Scientist: The target is a carrier domain-containing protein from Pseudomonas.

Target sequence: MPVTREDIVDVIRKAKAIEAPDRLRPELSITEQGVDSLGLFSIVLAVQDAYGITNNDAEVDQLQTLDDLVAYANTHSA

Starting minibinder sequence: SNLSPGERAREARKRRMKDGLFAQGDAVQAEMKAVRADYKRYSKAERDRIVKALDKQLIVIVPQIRAVDKMP

Modelled complex:
């Protein structure tokens, strides 16, 4: 089943990676919305853990938005 | 697969190193939160500038955490 925006928000919320993840605008940069660099890193770790993503691709630095995380999870959930 | 006693010791050391680095990051985040809440001492522009400077410390800590994962 495809991963949705709501699925990613739920992953972030359950991991307690940041406060109020449902307020993030999904097409905008997470760090430009007030999330610090450790918060973004924690979000990425939570998504990797939730979907069993174990590689250390350099593409992690390109994950800037919730929509990037949705695409990332869909790519790796097959 | 089951880890040997030596492998478990190395993994436990890596977990302790990561826990320490996350604790350092948490302390920086706590300071950022305190600065954001201090409307009496700082203007909005000062709060934003100080928080951005503190985030530079987090930018350094994150690669250190990744480096622990890559240790043998």
């Amino acid at each position: 089943m495809p991963v949705t925006r709501e699925d990613i928000v739920d992953v972030i919320r359950k991991a307690k990676a940041i406060e109020a993840p449902d307020r993030l605008r999904p097409e905008l940069s997470i760090t430009e919305q007030g999330v610090d660099s450790l918060g973004l890193f924690s979000i990425v770790l939570a998504v990797q853990d939730a979907y069993g993503i174990t590689n250390n691709d350099a593409e992690v630095d390109q994950l800037q938005t919730l929509d990037d995380l949705v695409a990332y999870a869909n790519t790796h959930s097959a | 697969s089951n880890l040997s006693p030596g492998e478990r010791a190395r993994e436990a050391r890596k977990r302790r190193m990561k826990d320490g680095l996350f604790a350092q990051g948490d302390a920086v985040q706590a300071e950022m939160k305190a600065v954001r809440a201090d409307y009496k001492r700082y203007s909005k522009a000062e709060r934003d500038r100080i928080v951005k400077a503190l985030d530079k410390q987090l930018i350094v800590i994150v690669p250190q955490i990744r480096a622990v994962d890559k240790m043998p």

Colleague: All the structures and binding effects discussed here are predicted, not measured.

Scientist: The first trial puts L58N and I65L into the binder's second helix. How does it fare?

Colleague: It ranks far worse than the start. Binder L58 rests against target D36 and L38, and I65 against target F41, but the variant cannot be placed reliably. Polar asparagine probably suits that greasy surface poorly, though leucine's different branching at 65 could also matter.

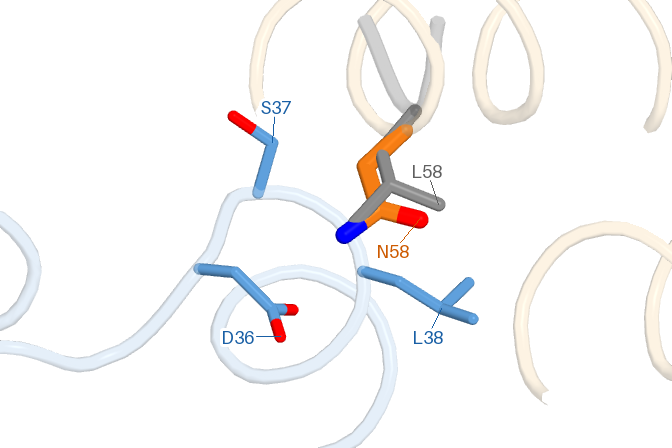
L58N overlaid on the earlier pose near target D36, S37 and L38, with the old side chain gray, the new one orange and target residues blue. Throughout, dashed lines are the polar contacts of just the one model drawn; a bond that most other predictions lack is treated as absent in the text.

Scientist: What about L58M with I59M, which keeps both positions hydrophobic?

Colleague: That is a large predicted loss. Unlike L58, binder I59 only grazes the target, at S37. With both methionines, no dependable binding arrangement emerges. Hydrophobicity alone seems insufficient, perhaps because flexible methionine holds a shape less well than the branched residues it replaces.

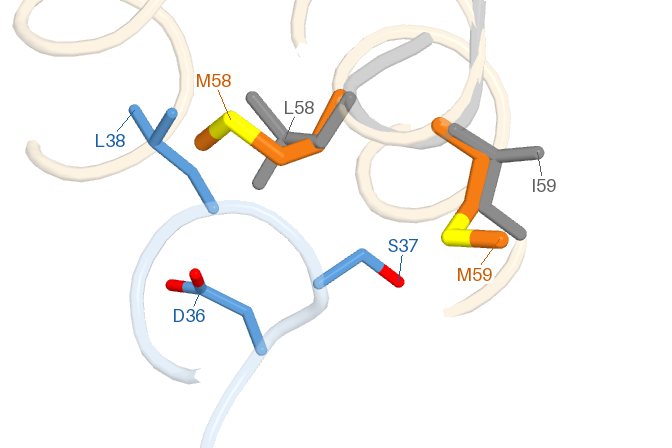
L58M and I59M on the earlier pose, beside target D36, S37 and L38.

Scientist: And D55N with R66Y, on the same helix?

Colleague: The calculation strongly disfavors them. Binder D55 hydrogen-bonds to the side chain and backbone of target S37, despite the like charge of target D36 nearby. Binder R66 lies against target F41 and forms a salt bridge with D61. The variant's placement is uncertain. Asparagine should ease the repulsion, but it may accept those hydrogen bonds less well, and tyrosine cannot supply the salt bridge.

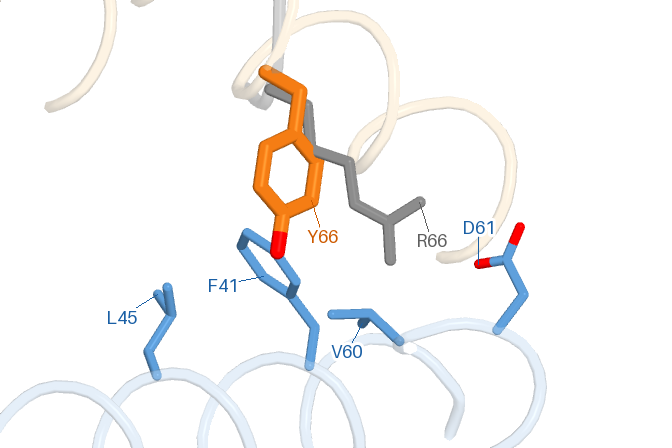
R66Y on the earlier pose, with target F41, L45, V60 and D61.

Scientist: What do G25F and Q29F do in the binder's first helix?

Colleague: They are predicted to be very harmful. G25 sits just within reach of target L38, while Q29 touches L38 and hydrogen-bonds to target D36. The new contacts cannot be read with confidence. A ring in place of glycine may crowd the interface, and phenylalanine at 29 has no side-chain donor for that bond.

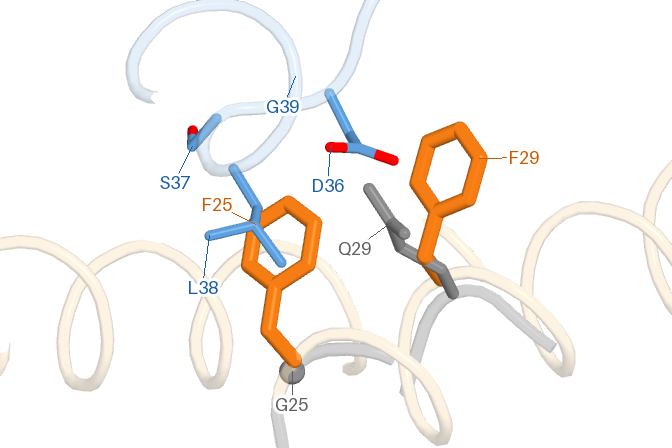
G25F and Q29F on the earlier pose, near target D36 through G39.

Scientist: How about F22W in the first helix and A53E in the second?

Colleague: This is a predicted gain, and both substitutions enter the running best. Binder F22 covers target L38 and F41; the larger tryptophan keeps those contacts and extends to L45. Elsewhere, binder R36 gains a hydrogen bond to the backbone of target G34. Position 53 has no lasting contact before or after, so broader hydrophobic coverage is a plausible explanation, although the trial does not separate the substitutions.

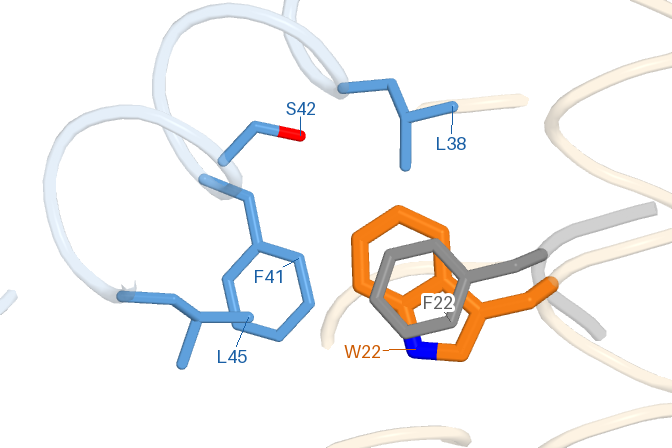
F22W with target L38, F41, S42 and L45.

Scientist: From there, what happens with L58N and V62Y?

Colleague: Predicted binding is sharply reduced. Binder V62, a helical turn from L58, nestles against target L38 and F41. The variant has no trustworthy position on the target. Tyrosine may be too bulky for valine's space, while asparagine takes away nonpolar surface next to it.

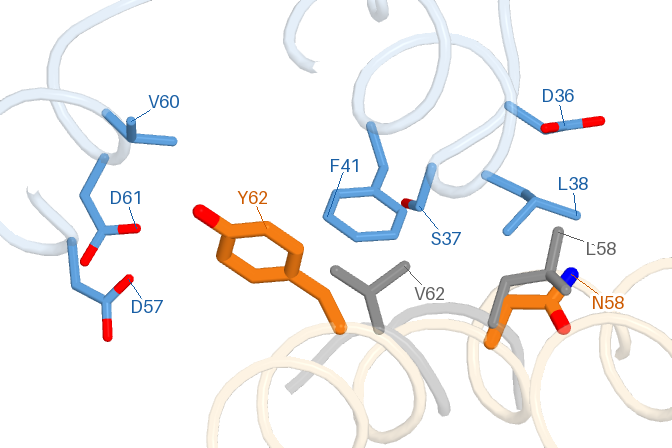
V62Y and L58N on the earlier pose, with target residues including D36, L38 and F41.

Scientist: Suppose W22F restores the phenylalanine, alongside Q29R?

Colleague: The pair ranks far worse than the running best. Binder F22 retains target L38 and F41 but loses L45. R29 trades glutamine's hydrogen bond for a salt bridge with target D36 and also touches L38. The smaller ring may account for part of the loss, and an attractive new charge pair evidently does not guarantee a better design.

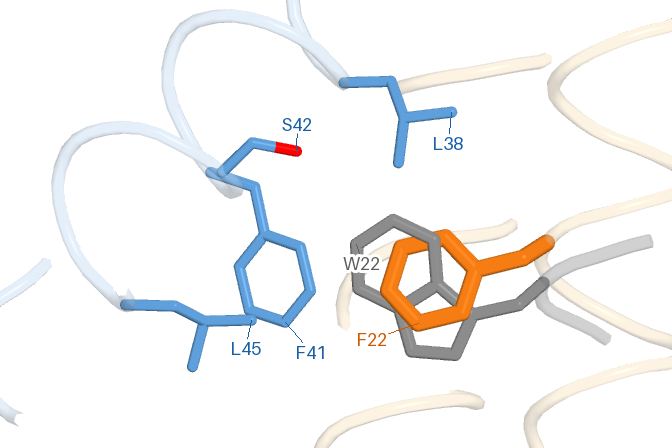
W22F beside target L38, F41, S42 and L45.

Scientist: What is the prediction for G25S with Q29Y?

Colleague: A large loss. The binder's light touch on target L38 at 25 and its hydrogen bond to D36 at 29 give way to an unresolved interface. Tyrosine can donate a hydrogen bond, but with a very different reach from glutamine, and even serine might crowd the space beside L38.

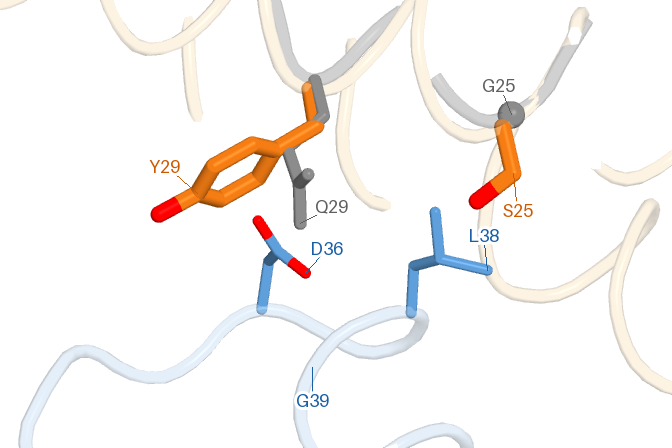
Q29Y and G25S on the earlier pose, near target D36, L38 and G39.

Scientist: Back on the second helix, how do L58F and R66Q compare?

Colleague: They are heavily disfavored by the calculation, with no reliable complex to inspect. Phenylalanine's flat ring may not fit where leucine meets target D36 and L38. Glutamine is shorter than arginine and neutral, so it gives up the charge pairing with target D61 and may cover F41 less well.

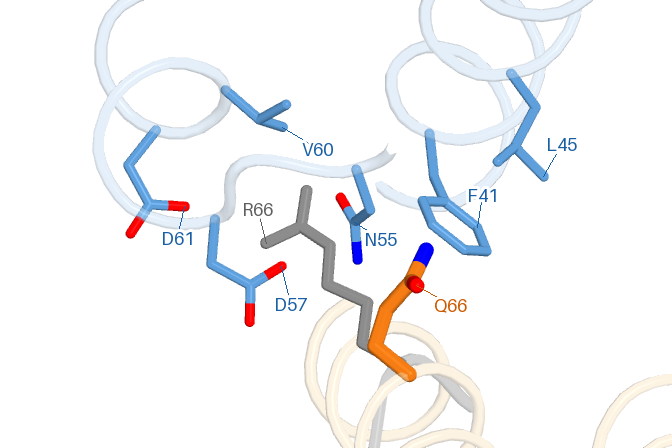
R66Q on the earlier pose, with target residues including F41, D57 and D61.

Scientist: What about M32L and K70Y, one on each helix?

Colleague: Together they are predicted to be very harmful. In the running best, binder M32 leans on target D36, and K70 forms a salt bridge with target D57. Where the variant would sit is unclear. Tyrosine removes a positive charge facing an acidic patch, and leucine may lack methionine's reach.

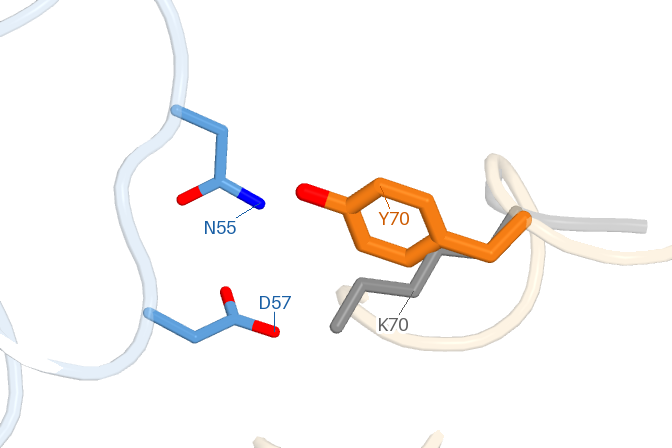
K70Y on the earlier pose, beside target N55 and D57.

Scientist: And Q29G combined with D55E?

Colleague: That ranks far worse, and the binder finds no convincing seat. Glycine removes the side chain that hydrogen-bonds to target D36. Glutamate preserves the charge at 55, but its extra carbon could push the carboxylate out of line with target S37.

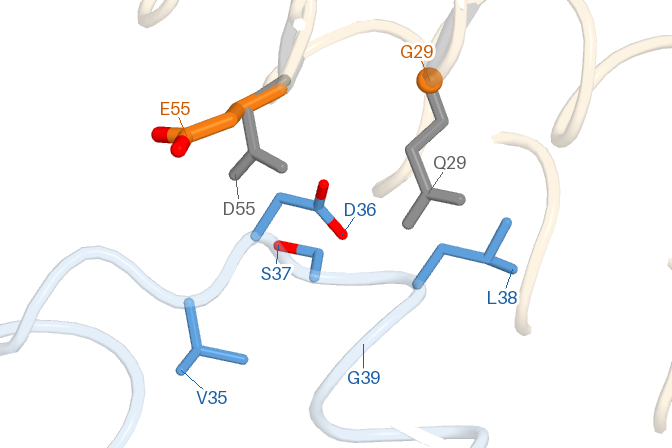
D55E and Q29G on the earlier pose, near target V35 through G39.

Scientist: What if D55E comes with R66V instead?

Colleague: Predicted binding is again greatly reduced, and the new contacts are uncertain. Besides possibly disturbing the hydrogen bonds to target S37, this pair leaves a short, uncharged valine where arginine pairs with target D61. D55E has a companion in both trials, so its own cost remains unknown.

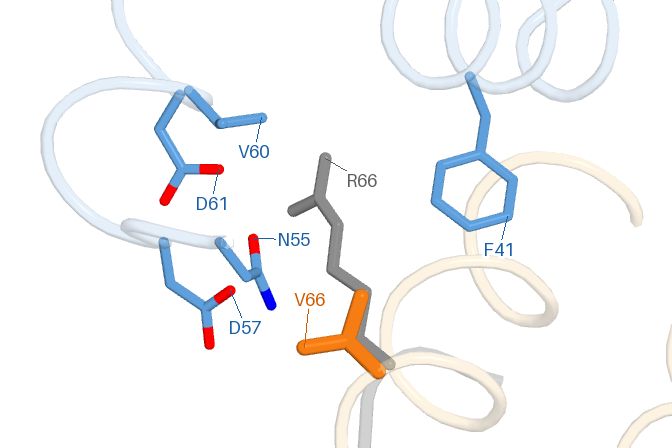
R66V on the earlier pose, with target residues including F41, V60 and D61.

Scientist: How do W22I and R36N fare in the binder's first helix?

Colleague: They bring a large predicted loss. W22 spans target L38, F41 and L45, and binder R36 reaches the backbone of target G34. No well-defined complex results after the change. Both replacements are smaller, so I suspect they fall short of those partners.

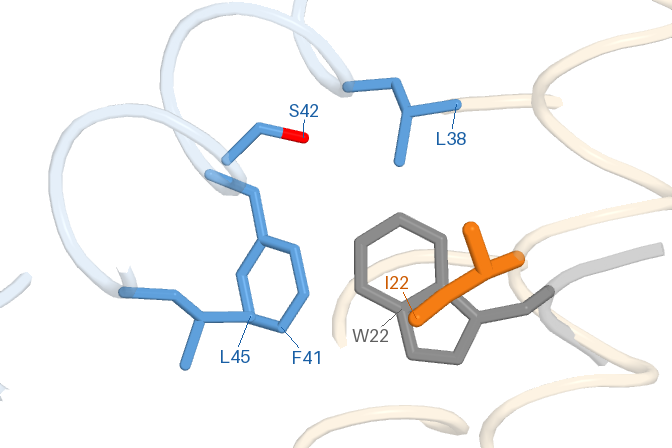
W22I with target L38, F41, S42 and L45.

Scientist: What comes of L58V with I59M?

Colleague: The design ranks worse. Binder V58 keeps target L38 but touches S37 in place of D36, while M59 brushes S37 just as isoleucine does. Binder V62 also loses its contact with target L38. This suggests that a small change in shape can unsettle packing a helical turn away.

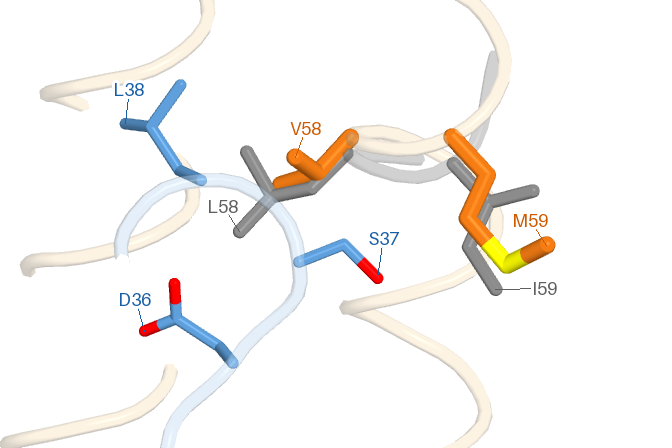
L58V and I59M beside target D36, S37 and L38.

Scientist: And A34R in the binder's first helix, with Y39K in its loop?

Colleague: Predicted binding is improved, so both join the running best. Neither position holds a steady contact with the target before or after, and contacts therefore do not explain the result. Added positive charge might complement the acidic target from a distance, but that is an inference.

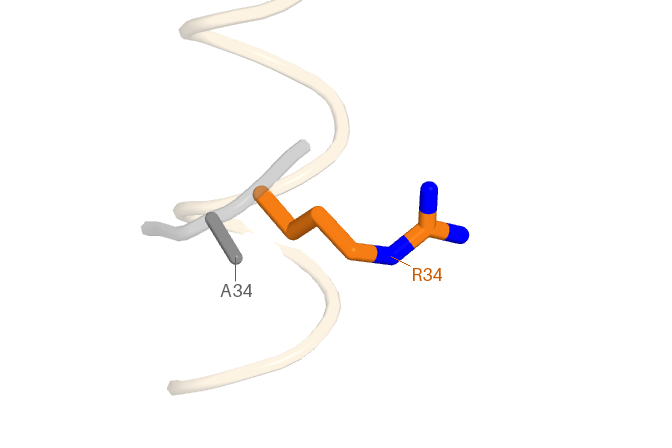
A34R, with no target residue close enough to be drawn.

Scientist: What happens with D26S and D55Q?

Colleague: The calculation strongly disfavors that combination. Binder D26, in the first helix, only skims target L38, whereas D55 hydrogen-bonds to target S37. The variant's binding geometry is unresolved. Both substitutions remove negative charge, so making the binder more positive is not enough in itself; aspartate's fit at 55 may matter more.

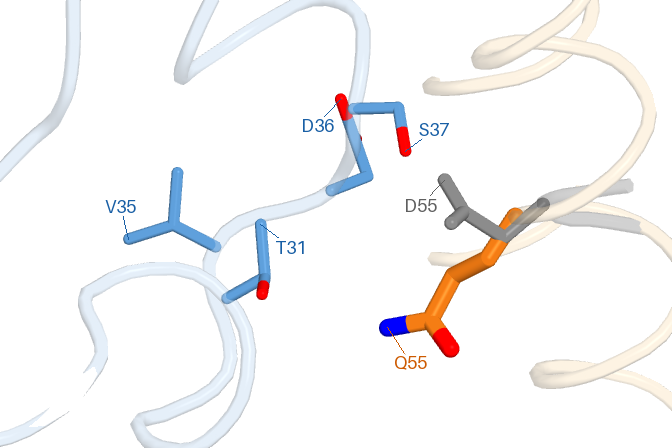
D55Q on the earlier pose, near target T31, V35, D36 and S37.

Scientist: How about V62A and R66I?

Colleague: They are predicted to be harmful. Both new residues still meet target F41, but A62 no longer reaches L38, and I66 forfeits the salt bridge to D61. Binder D55 also stops resting against target D36. Keeping contact with F41 apparently does not make up for what is lost around it.

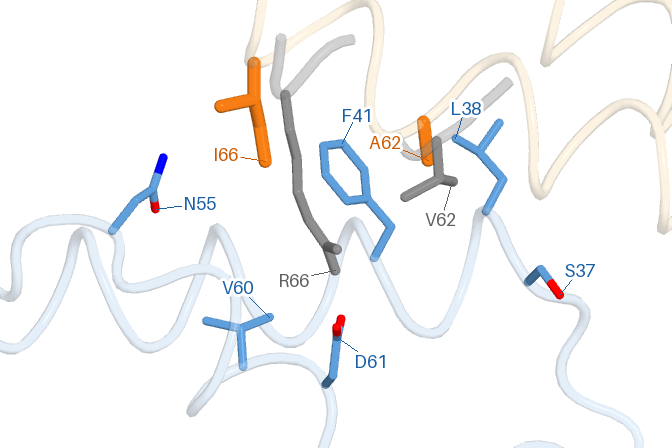
R66I and V62A with target residues including L38, F41 and D61.

Scientist: What about A27K in the first helix and P63A in the second?

Colleague: That is a large predicted gain, and both are carried forward. Neither position engages the target consistently, before or after, but binder R66 gains a salt bridge with target D57. Proline lacks the backbone hydrogen that helical bonding uses, so alanine may steady the helix and position R66 better. Lysine also adds positive charge, and either substitution could contribute.

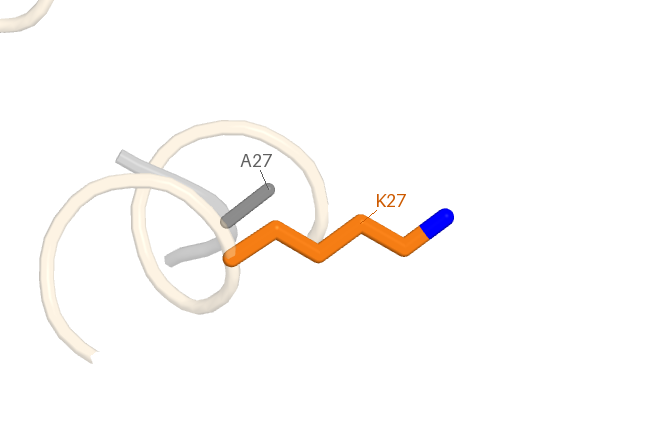
A27K, with no target residue near enough to be shown.

Scientist: Which design is best overall?

Colleague: The one carrying F22W, A27K, A34R, Y39K, A53E and P63A. It ranks far better than the start, and its interface is predicted with confidence.

Its sequence is: SNLSPGERAREARKRRMKDGLWAQGDKVQAEMKRVRADKKRYSKAERDRIVKELDKQLIVIVAQIRAVDKMP

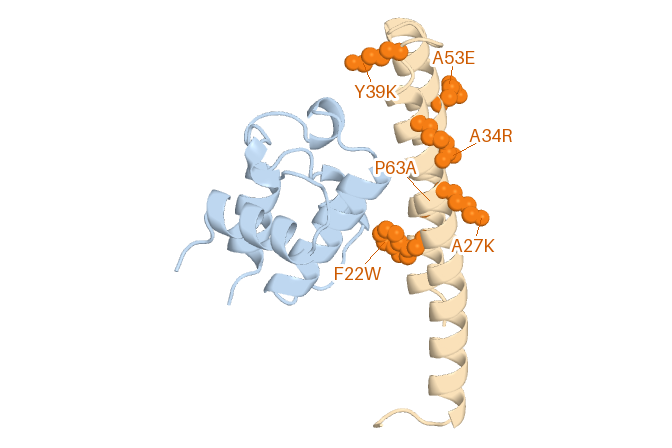
The whole final complex, with the target pale blue, the binder pale orange and side chains that differ from the start as orange spheres.

Scientist: So what does this target want from a binder?

Colleague: The predictions favor closely fitted hydrophobic cover over target L38 and F41. A broad aromatic, binder W22, spans both and reaches target S42 and L45 in the final model, while the binder's branched aliphatic L58, V62 and I65 complete the patch.

On one side, they favor keeping binder Q29 as a hydrogen-bond donor to target D36, M32 resting against that same residue, and the short carboxylate of D55 bonded to target S37. On the other, they favor long, positive side chains: binder R66 pairs with target D57 and D61 while lying against F41, and K70 also pairs with D57. Away from the interface, the favored designs add positive charge and replace a proline within a helix.

The predictions argue against shrinking binder positions 22 or 62, adding rings at 25, 29 or 62, replacing Q29, D55 or L58 with any of the residues tried, and removing the charge at 66 or 70. Every trial changes a pair of residues, so these preferences for individual positions remain inferences.